Interviewer: The target is the head-tail adaptor protein: MYKLNRRITINRYTTSLNEFGGLVSVLTGSWSKWADAEQRDGSTAKSYDQNQWTYDQNFVLRYERERPTRSNDVIEYESQFYKINSIQIRTEGAKSFEYIKATKLDESINSDAPMDTGNIKVYNYIAEGGEYQFTYNGLVGKNVFGAFKDGIQYLVITSGSPVGKDVLYNSATGEFTWGAYFEQNEVATILYY

The starting minibinder is: SERAFQRAARILASVDKLLLKQGASHEETIRIIRYLLRYFRKQGVAVDARLDGNQLFIKPRKQ

Predicted structure:
Amino acid sequence: MYKLNRRITINRYTTSLNEFGGLVSVLTGSWSKWADAEQRDGSTAKSYDQNQWTYDQNFVLRYERERPTRSNDVIEYESQFYKINSIQIRTEGAKSFEYIKATKLDESINSDAPMDTGNIKVYNYIAEGGEYQFTYNGLVGKNVFGAFKDGIQYLVITSGSPVGKDVLYNSATGEFTWGAYFEQNEVATILYY
Amino acid sequence: SERAFQRAARILASVDKLLLKQGASHEETIRIIRYLLRYFRKQGVAVDARLDGNQLFIKPRKQ
Repeated sequence: MYKLNRRITINRYTTSLNEFGGLVSVLTGSWSKWADAEQRDGSTAKSYDQNQWTYDQNFVLRYERERPTRSNDVIEYESQFYKINSIQIRTEGAKSFEYIKATKLDESINSDAPMDTGNIKVYNYIAEGGEYQFTYNGLVGKNVFGAFKDGIQYLVITSGSPVGKDVLYNSATGEFTWGAYFEQNEVATILYY
Repeated sequence: SERAFQRAARILASVDKLLLKQGASHEETIRIIRYLLRYFRKQGVAVDARLDGNQLFIKPRKQ
């Protein structure tokens, strides 16, 4: 009945909240398995206890008690990524199988295609250590969308004295004054437009 | 390197939320994130990012 002749990859993520309350999931595990895969065009299918009116793919794979598939795993198959809507374990004789209904994730954001002129530009400053100020003339008259120290967001202020995770931006000069000085090799990243 | 990846991941996560607060559309959000991914790649930091609703999935891009 099941050929299990398609190769899939199970990607496992750890999810956290960023400082703004958004969900961020970072890959913490990845392994491949053999499966049956049956594509569907997002047609409505009968759901038992969940309102899963659309799904794009069925997968059937062996149930492995040591490392079962979890509902928050993401399946990679034929360069597409699928979030798991449901997992049903069915025992068929001496073997157990995972029946997975999955929905295609939005397309990969990664693209090698030429990008339209972006509204956002990037400046990186690599710190020498001990400074709390730098200037970039290319920012004169520009709007700062975001400022980061080693990827940690700082609040951009345009007046007053920066403290803690504040950075004062002077748009007339392109000068940034940070509430704490830099350690060596920290990278400030400025997103501007 | 691990530091560079973590830096990129934190920036991407913050930008997604910042765009939401500024009322950016889904298309505008994807466009800006795609630009940043290309920028990081030019800096030697290959990141694979996927957006599903409000959740951003980030992993190192394998060769």

Designer: All structures and outcomes here come from computed predictions, not from measurements.

Interviewer: What does K17R+R50E do to the binder?

Designer: Predicted affinity is essentially unchanged, so the starting design remains the baseline. In helix 1, K17 only grazes target N18 and F20, whereas arginine reaches target T103 and hydrogen-bonds to Q153. In strand 1, R50 rests against target F81 and S108, but glutamate finds no lasting partner. The binder also shifts, and its R41 loses a salt bridge to target D112. Gains and losses may cancel.

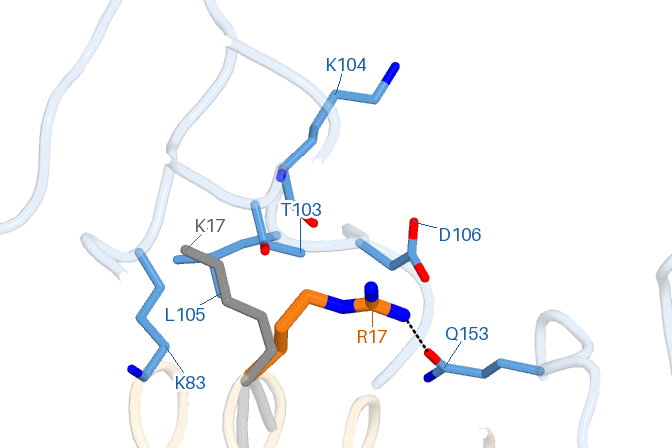
K17R near target T103 and Q153, with the old side chain in gray, the new one in orange and target residues in blue. Here and below, any dashes link polar atoms that lie close in one sampled model; the text goes by what most predictions agree on, which may be fewer bonds.

Interviewer: How about I11Q, in helix 1?

Designer: Predicted affinity decreases sharply. I11 sits against target F148, G151 and T189, and with glutamine there the binder cannot be placed reliably. This patch probably needs a nonpolar side chain, since burying an amide is costly without hydrogen-bond partners.

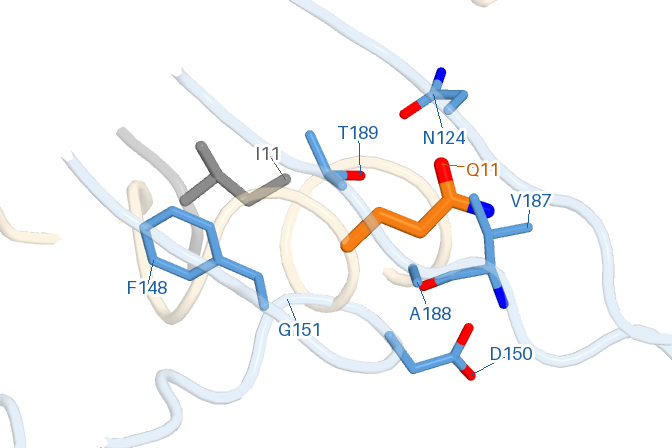
I11Q overlaid on the baseline pose, beside target F148, G151 and T189.

Interviewer: And K17L+L18K, further along that helix?

Designer: This mutant is predicted to bind much more weakly, and its position on the target is uncertain. In the baseline, K17 makes only glancing contact, while L18 lies against target F145 and Q153. Putting a charge in place of that hydrophobic contact is a plausible cause, though the two replacements cannot be separated.

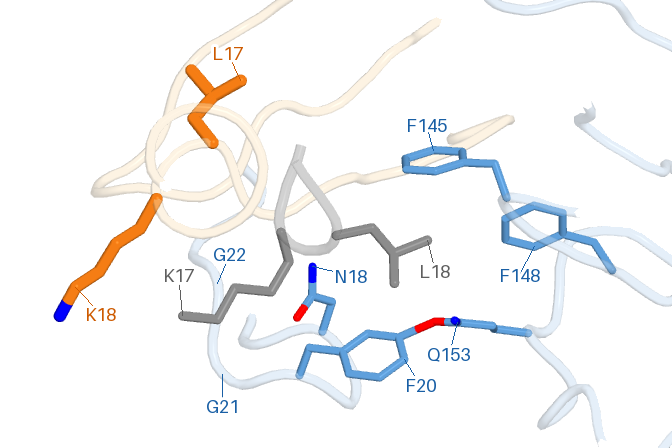
K17L+L18K overlaid on the baseline pose, with target N18, F20, F145 and Q153.

Interviewer: What happens with R7Y+R34H?

Designer: The pair is predicted to diminish binding greatly. R7, in helix 1, forms a salt bridge with target D150 and touches V187. R34, in helix 2, hydrogen-bonds to the backbone of target I109 and touches S111. No dependable arrangement emerges for the mutant, but neither new side chain offers arginine's flexible reach and steady positive charge, so either could be responsible.

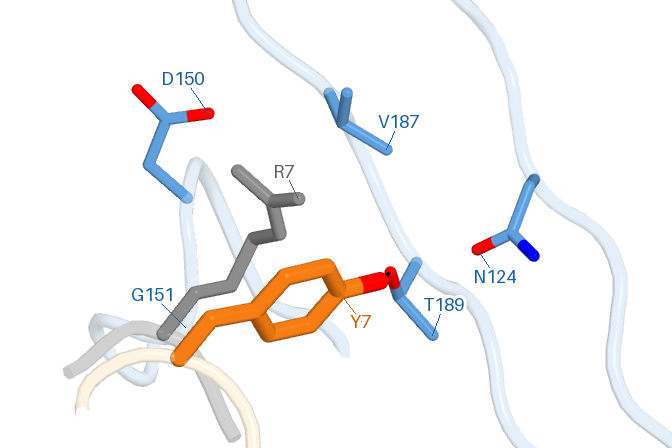
R7Y with target D150, G151 and V187.

Interviewer: What about D52W, in strand 1?

Designer: Predicted affinity stays about level, and the baseline keeps aspartate. Both side chains contact target K83 and L105. Tryptophan gives up the salt bridge to K83 but removes a negative charge near target D106, which may compensate. A backbone hydrogen bond between binder A49 and target I109 also disappears.

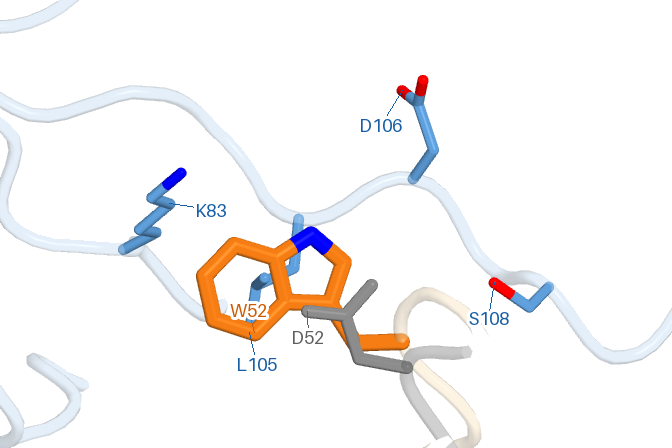
D52W beside target K83, L105 and D106.

Interviewer: How does A13L fare?

Designer: It is predicted to bind more weakly. A13, in helix 1, meets target V24 with just a methyl group. Leucine may be too bulky for that spot, although the modelled complex is too uncertain to show a clash.

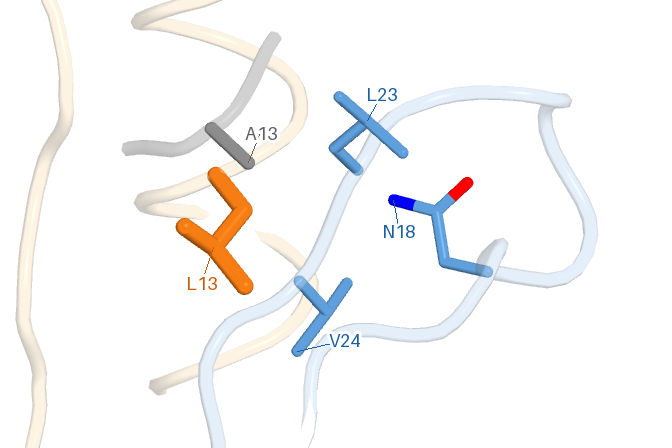
A13L near target N18, L23 and V24.

Interviewer: And L19F+R50D?

Designer: There is a large decrease in predicted affinity, with no trustworthy placement of the binder. L19, in helix 1, leans on target F145, where a rigid ring might fit poorly. Aspartate at binder position 50 may lose arginine's contacts with target F81 and S108. Glutamate was tolerated there alongside K17R, so negative charge alone is an unconvincing explanation.

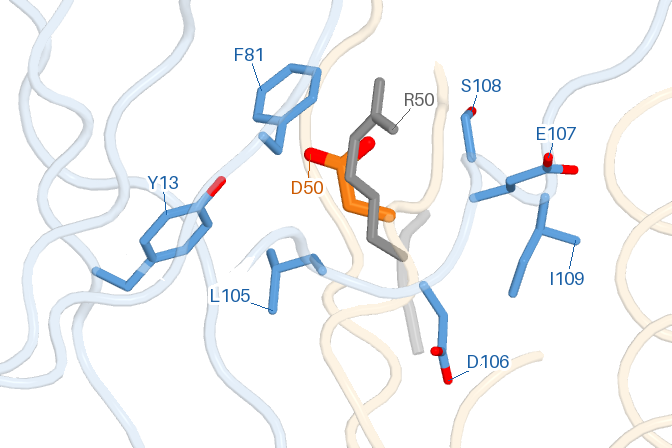
R50D overlaid on the baseline pose, with target F81, D106, E107 and S108.

Interviewer: What comes of L19Y+Y35A?

Designer: Predicted affinity again decreases steeply, and the new contacts cannot be read with confidence. Tyrosine puts a ring where leucine met target F145, while alanine removes the helix 2 ring that lay against target V122. Crowding at one site, a cavity at the other, or both could explain it.

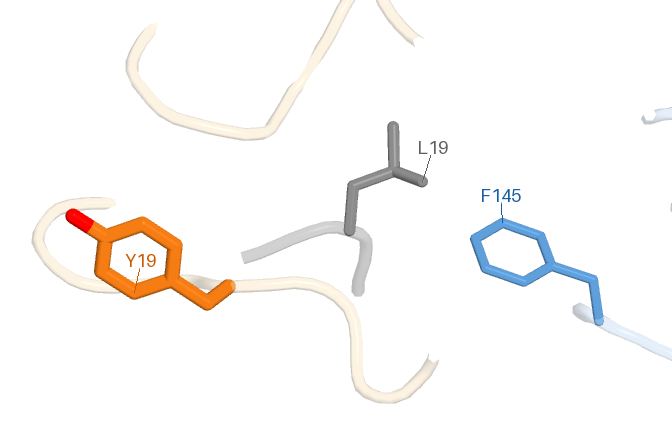
L19Y overlaid on the baseline pose, next to target F145.

Interviewer: What does V15W+A49S do?

Designer: It is predicted to diminish binding, and leaves the binder's placement unsettled. V15, in helix 1, also contacts target F145, and tryptophan may overfill that space. A49, in strand 1, shares a backbone hydrogen bond with target I109. Serine can in principle keep that bond, so its part is unclear.

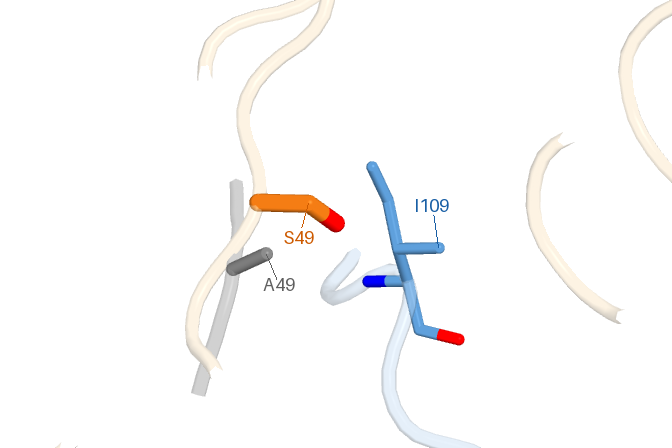
A49S beside target I109.

Interviewer: How about R7L+R50F?

Designer: The mutant is predicted to bind more weakly, so the starting design is still the baseline. Leucine cannot reproduce R7's salt bridge to target D150. Phenylalanine might seem a good match for R50's neighbor, target F81, but there is no reliable structure to support that. Both mutants lacking R7 lose ground, suggesting its charge matters, though each carries a second replacement.

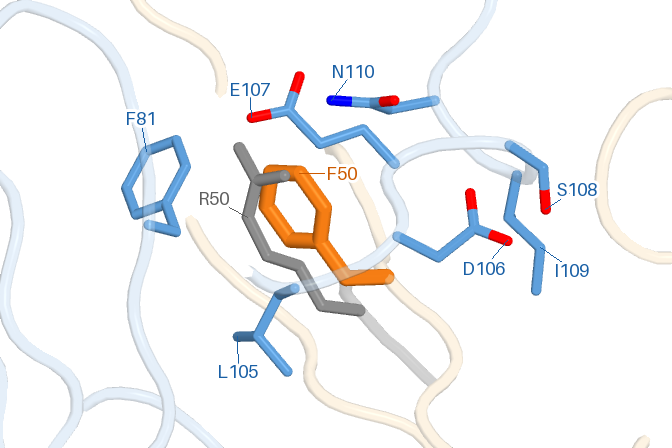
R50F with target F81, L105 and S108.

Interviewer: What happens with L18I?

Designer: Predicted affinity increases greatly, and this mutant becomes the baseline. Isoleucine touches the same target residues as leucine, F145 and Q153. Nearby in helix 1, S14 gains contact with target Q153, while Q22 loses its hold on target F145. Branching closer to the backbone may let the helix settle better, but these modest contact changes do not explain so large an effect.

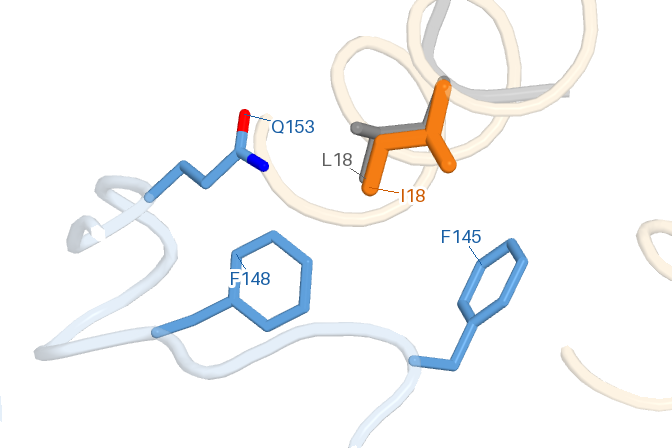
L18I beside target F145, F148 and Q153.

Interviewer: On that baseline, what does D16Y+Y35F do?

Designer: It is predicted to boost binding, and both replacements are carried forward. In helix 1, D16 only skims target N18, G22 and V24, whereas tyrosine lies against G22 and V24. In helix 2, phenylalanine loses Y35's hydrogen bond to the backbone of target I120, but keeps contact with M115, I120 and V122 and adds T117. Better coverage of nonpolar surface is a likely reason, though neither replacement can take the credit alone.

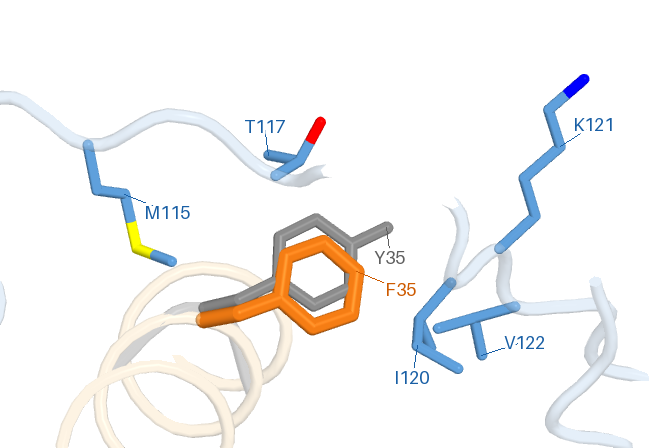
Y35F among target M115, T117, I120 and V122.

Interviewer: And R50Q+Q55I, one in each strand?

Designer: This mutant is predicted to bind far more weakly and is not kept. Glutamine at position 50 leaves target F81, retains S108, touches E107 and hydrogen-bonds to the D106 backbone. Isoleucine at position 55 stays against target L23 but loses the hydrogen bond to S25. Binder I30 and F57 also part from target I109 and V74, respectively. Together, these losses appear to outweigh the new contacts.

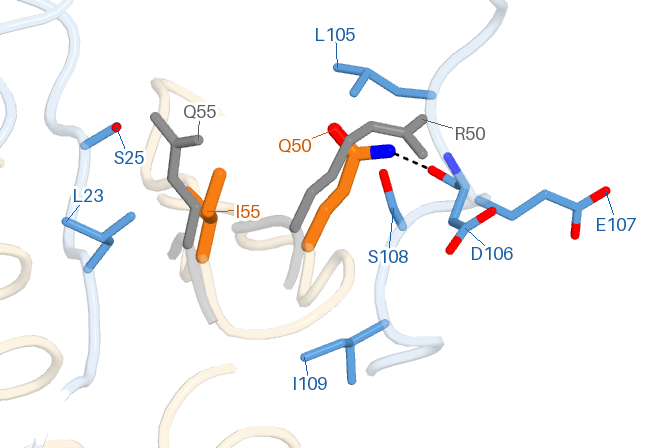
R50Q+Q55I with target L23, S25, D106, E107 and S108.

Interviewer: How does S14G+H26R fare?

Designer: It is predicted to bind more tightly and becomes the baseline. H26, in helix 2, has no consistent partner, while arginine forms a salt bridge with target D106. In helix 1, glycine gives up most of serine's contact with target F148 and Q153. However, binder V15 now reaches target F148, and binder K17 hydrogen-bonds to target Q153. The benefit could come from the charge pair, a closer fit of helix 1, or both.

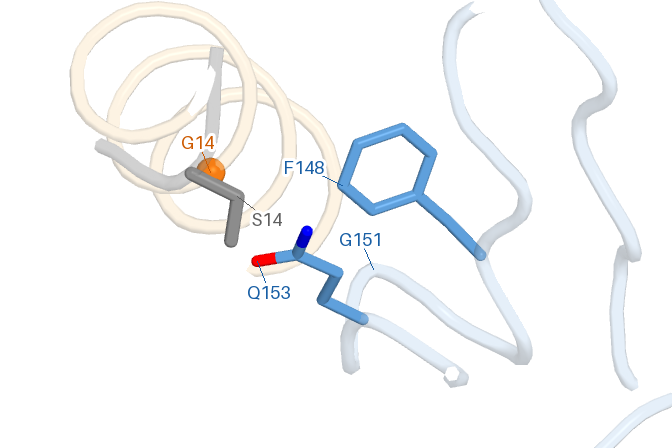
S14G near target F148, G151 and Q153.

Interviewer: What about A13Y+Q22M, both in helix 1?

Designer: Predicted affinity decreases, so the baseline stands. Tyrosine keeps alanine's contact with target V24, and methionine engages target F145, which glutamine only brushed. Other nonpolar contacts appear too, but binder R3 loses its salt bridge to target D150, and binder R7 and R10 lose contact with target V187 and G151, respectively. As with A13L, bulk at position 13 may disturb the helix's seating, although Q22M could contribute.

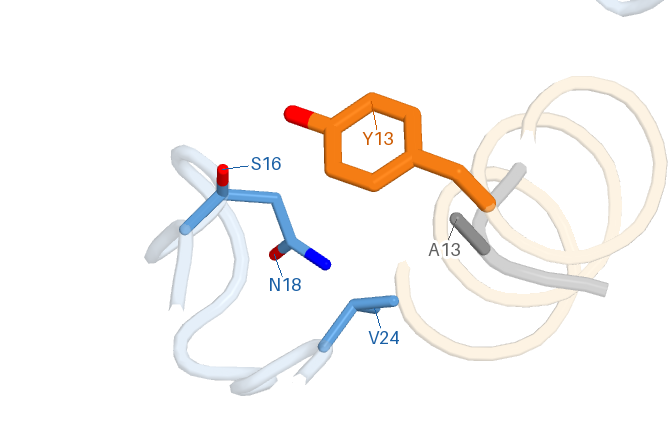
A13Y beside target S16, N18 and V24.

Interviewer: Which design comes out best overall?

Designer: The one carrying S14G+D16Y+L18I+H26R+Y35F. It is predicted to bind far more tightly than the starting design, and its interface is modelled with confidence. Its sequence is: SERAFQRAARILAGVYKILLKQGASREETIRIIRFLLRYFRKQGVAVDARLDGNQLFIKPRKQ

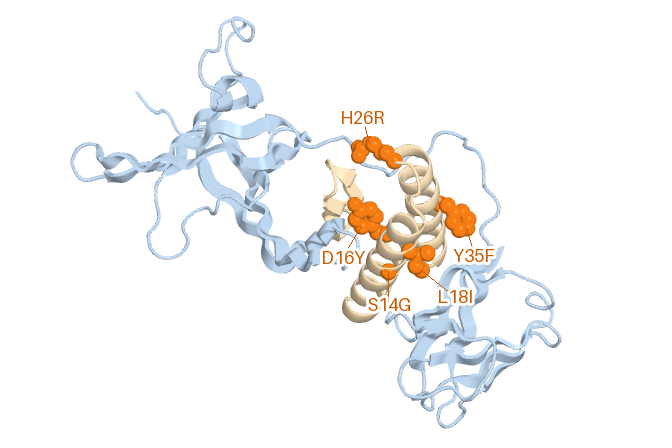
The whole final complex, with the target in pale blue, the binder in pale orange and the side chains that differ from the start as orange spheres.

Interviewer: So what does this target want from a binder?

Designer: Along helix 1, the predictions favor aliphatic side chains, I11, V15, I18 and L19, against the target surface around F145 and F148. Shape matters as well as hydrophobicity, since isoleucine in place of leucine at position 18 gives the only gain traced to a single replacement. They also favor a small residue at binder position 13 and, as a pair, aromatic rings at 16 and 35, facing target V24 and the I120 and V122 patch, respectively.

Around these contacts, they favor arginines opposite the target's acidic residues: binder R3 and R7 at D150, R41 at D112, and R26, which arrives together with G14, at D106. The strands supply backbone hydrogen bonds, from binder L56 and I58 to target L23, S25 and L27, and from binder A49 to target I109.

The clearest things to avoid in the binder are a polar side chain like glutamine at 11 and extra bulk at 13. Paired replacements argue more tentatively against a charge at 18, rings at 15 or 19, removing the ring at 35, and giving up the polar contacts of R7, R34 or Q55. A new contact is worth little in these predictions if established ones are lost to make it.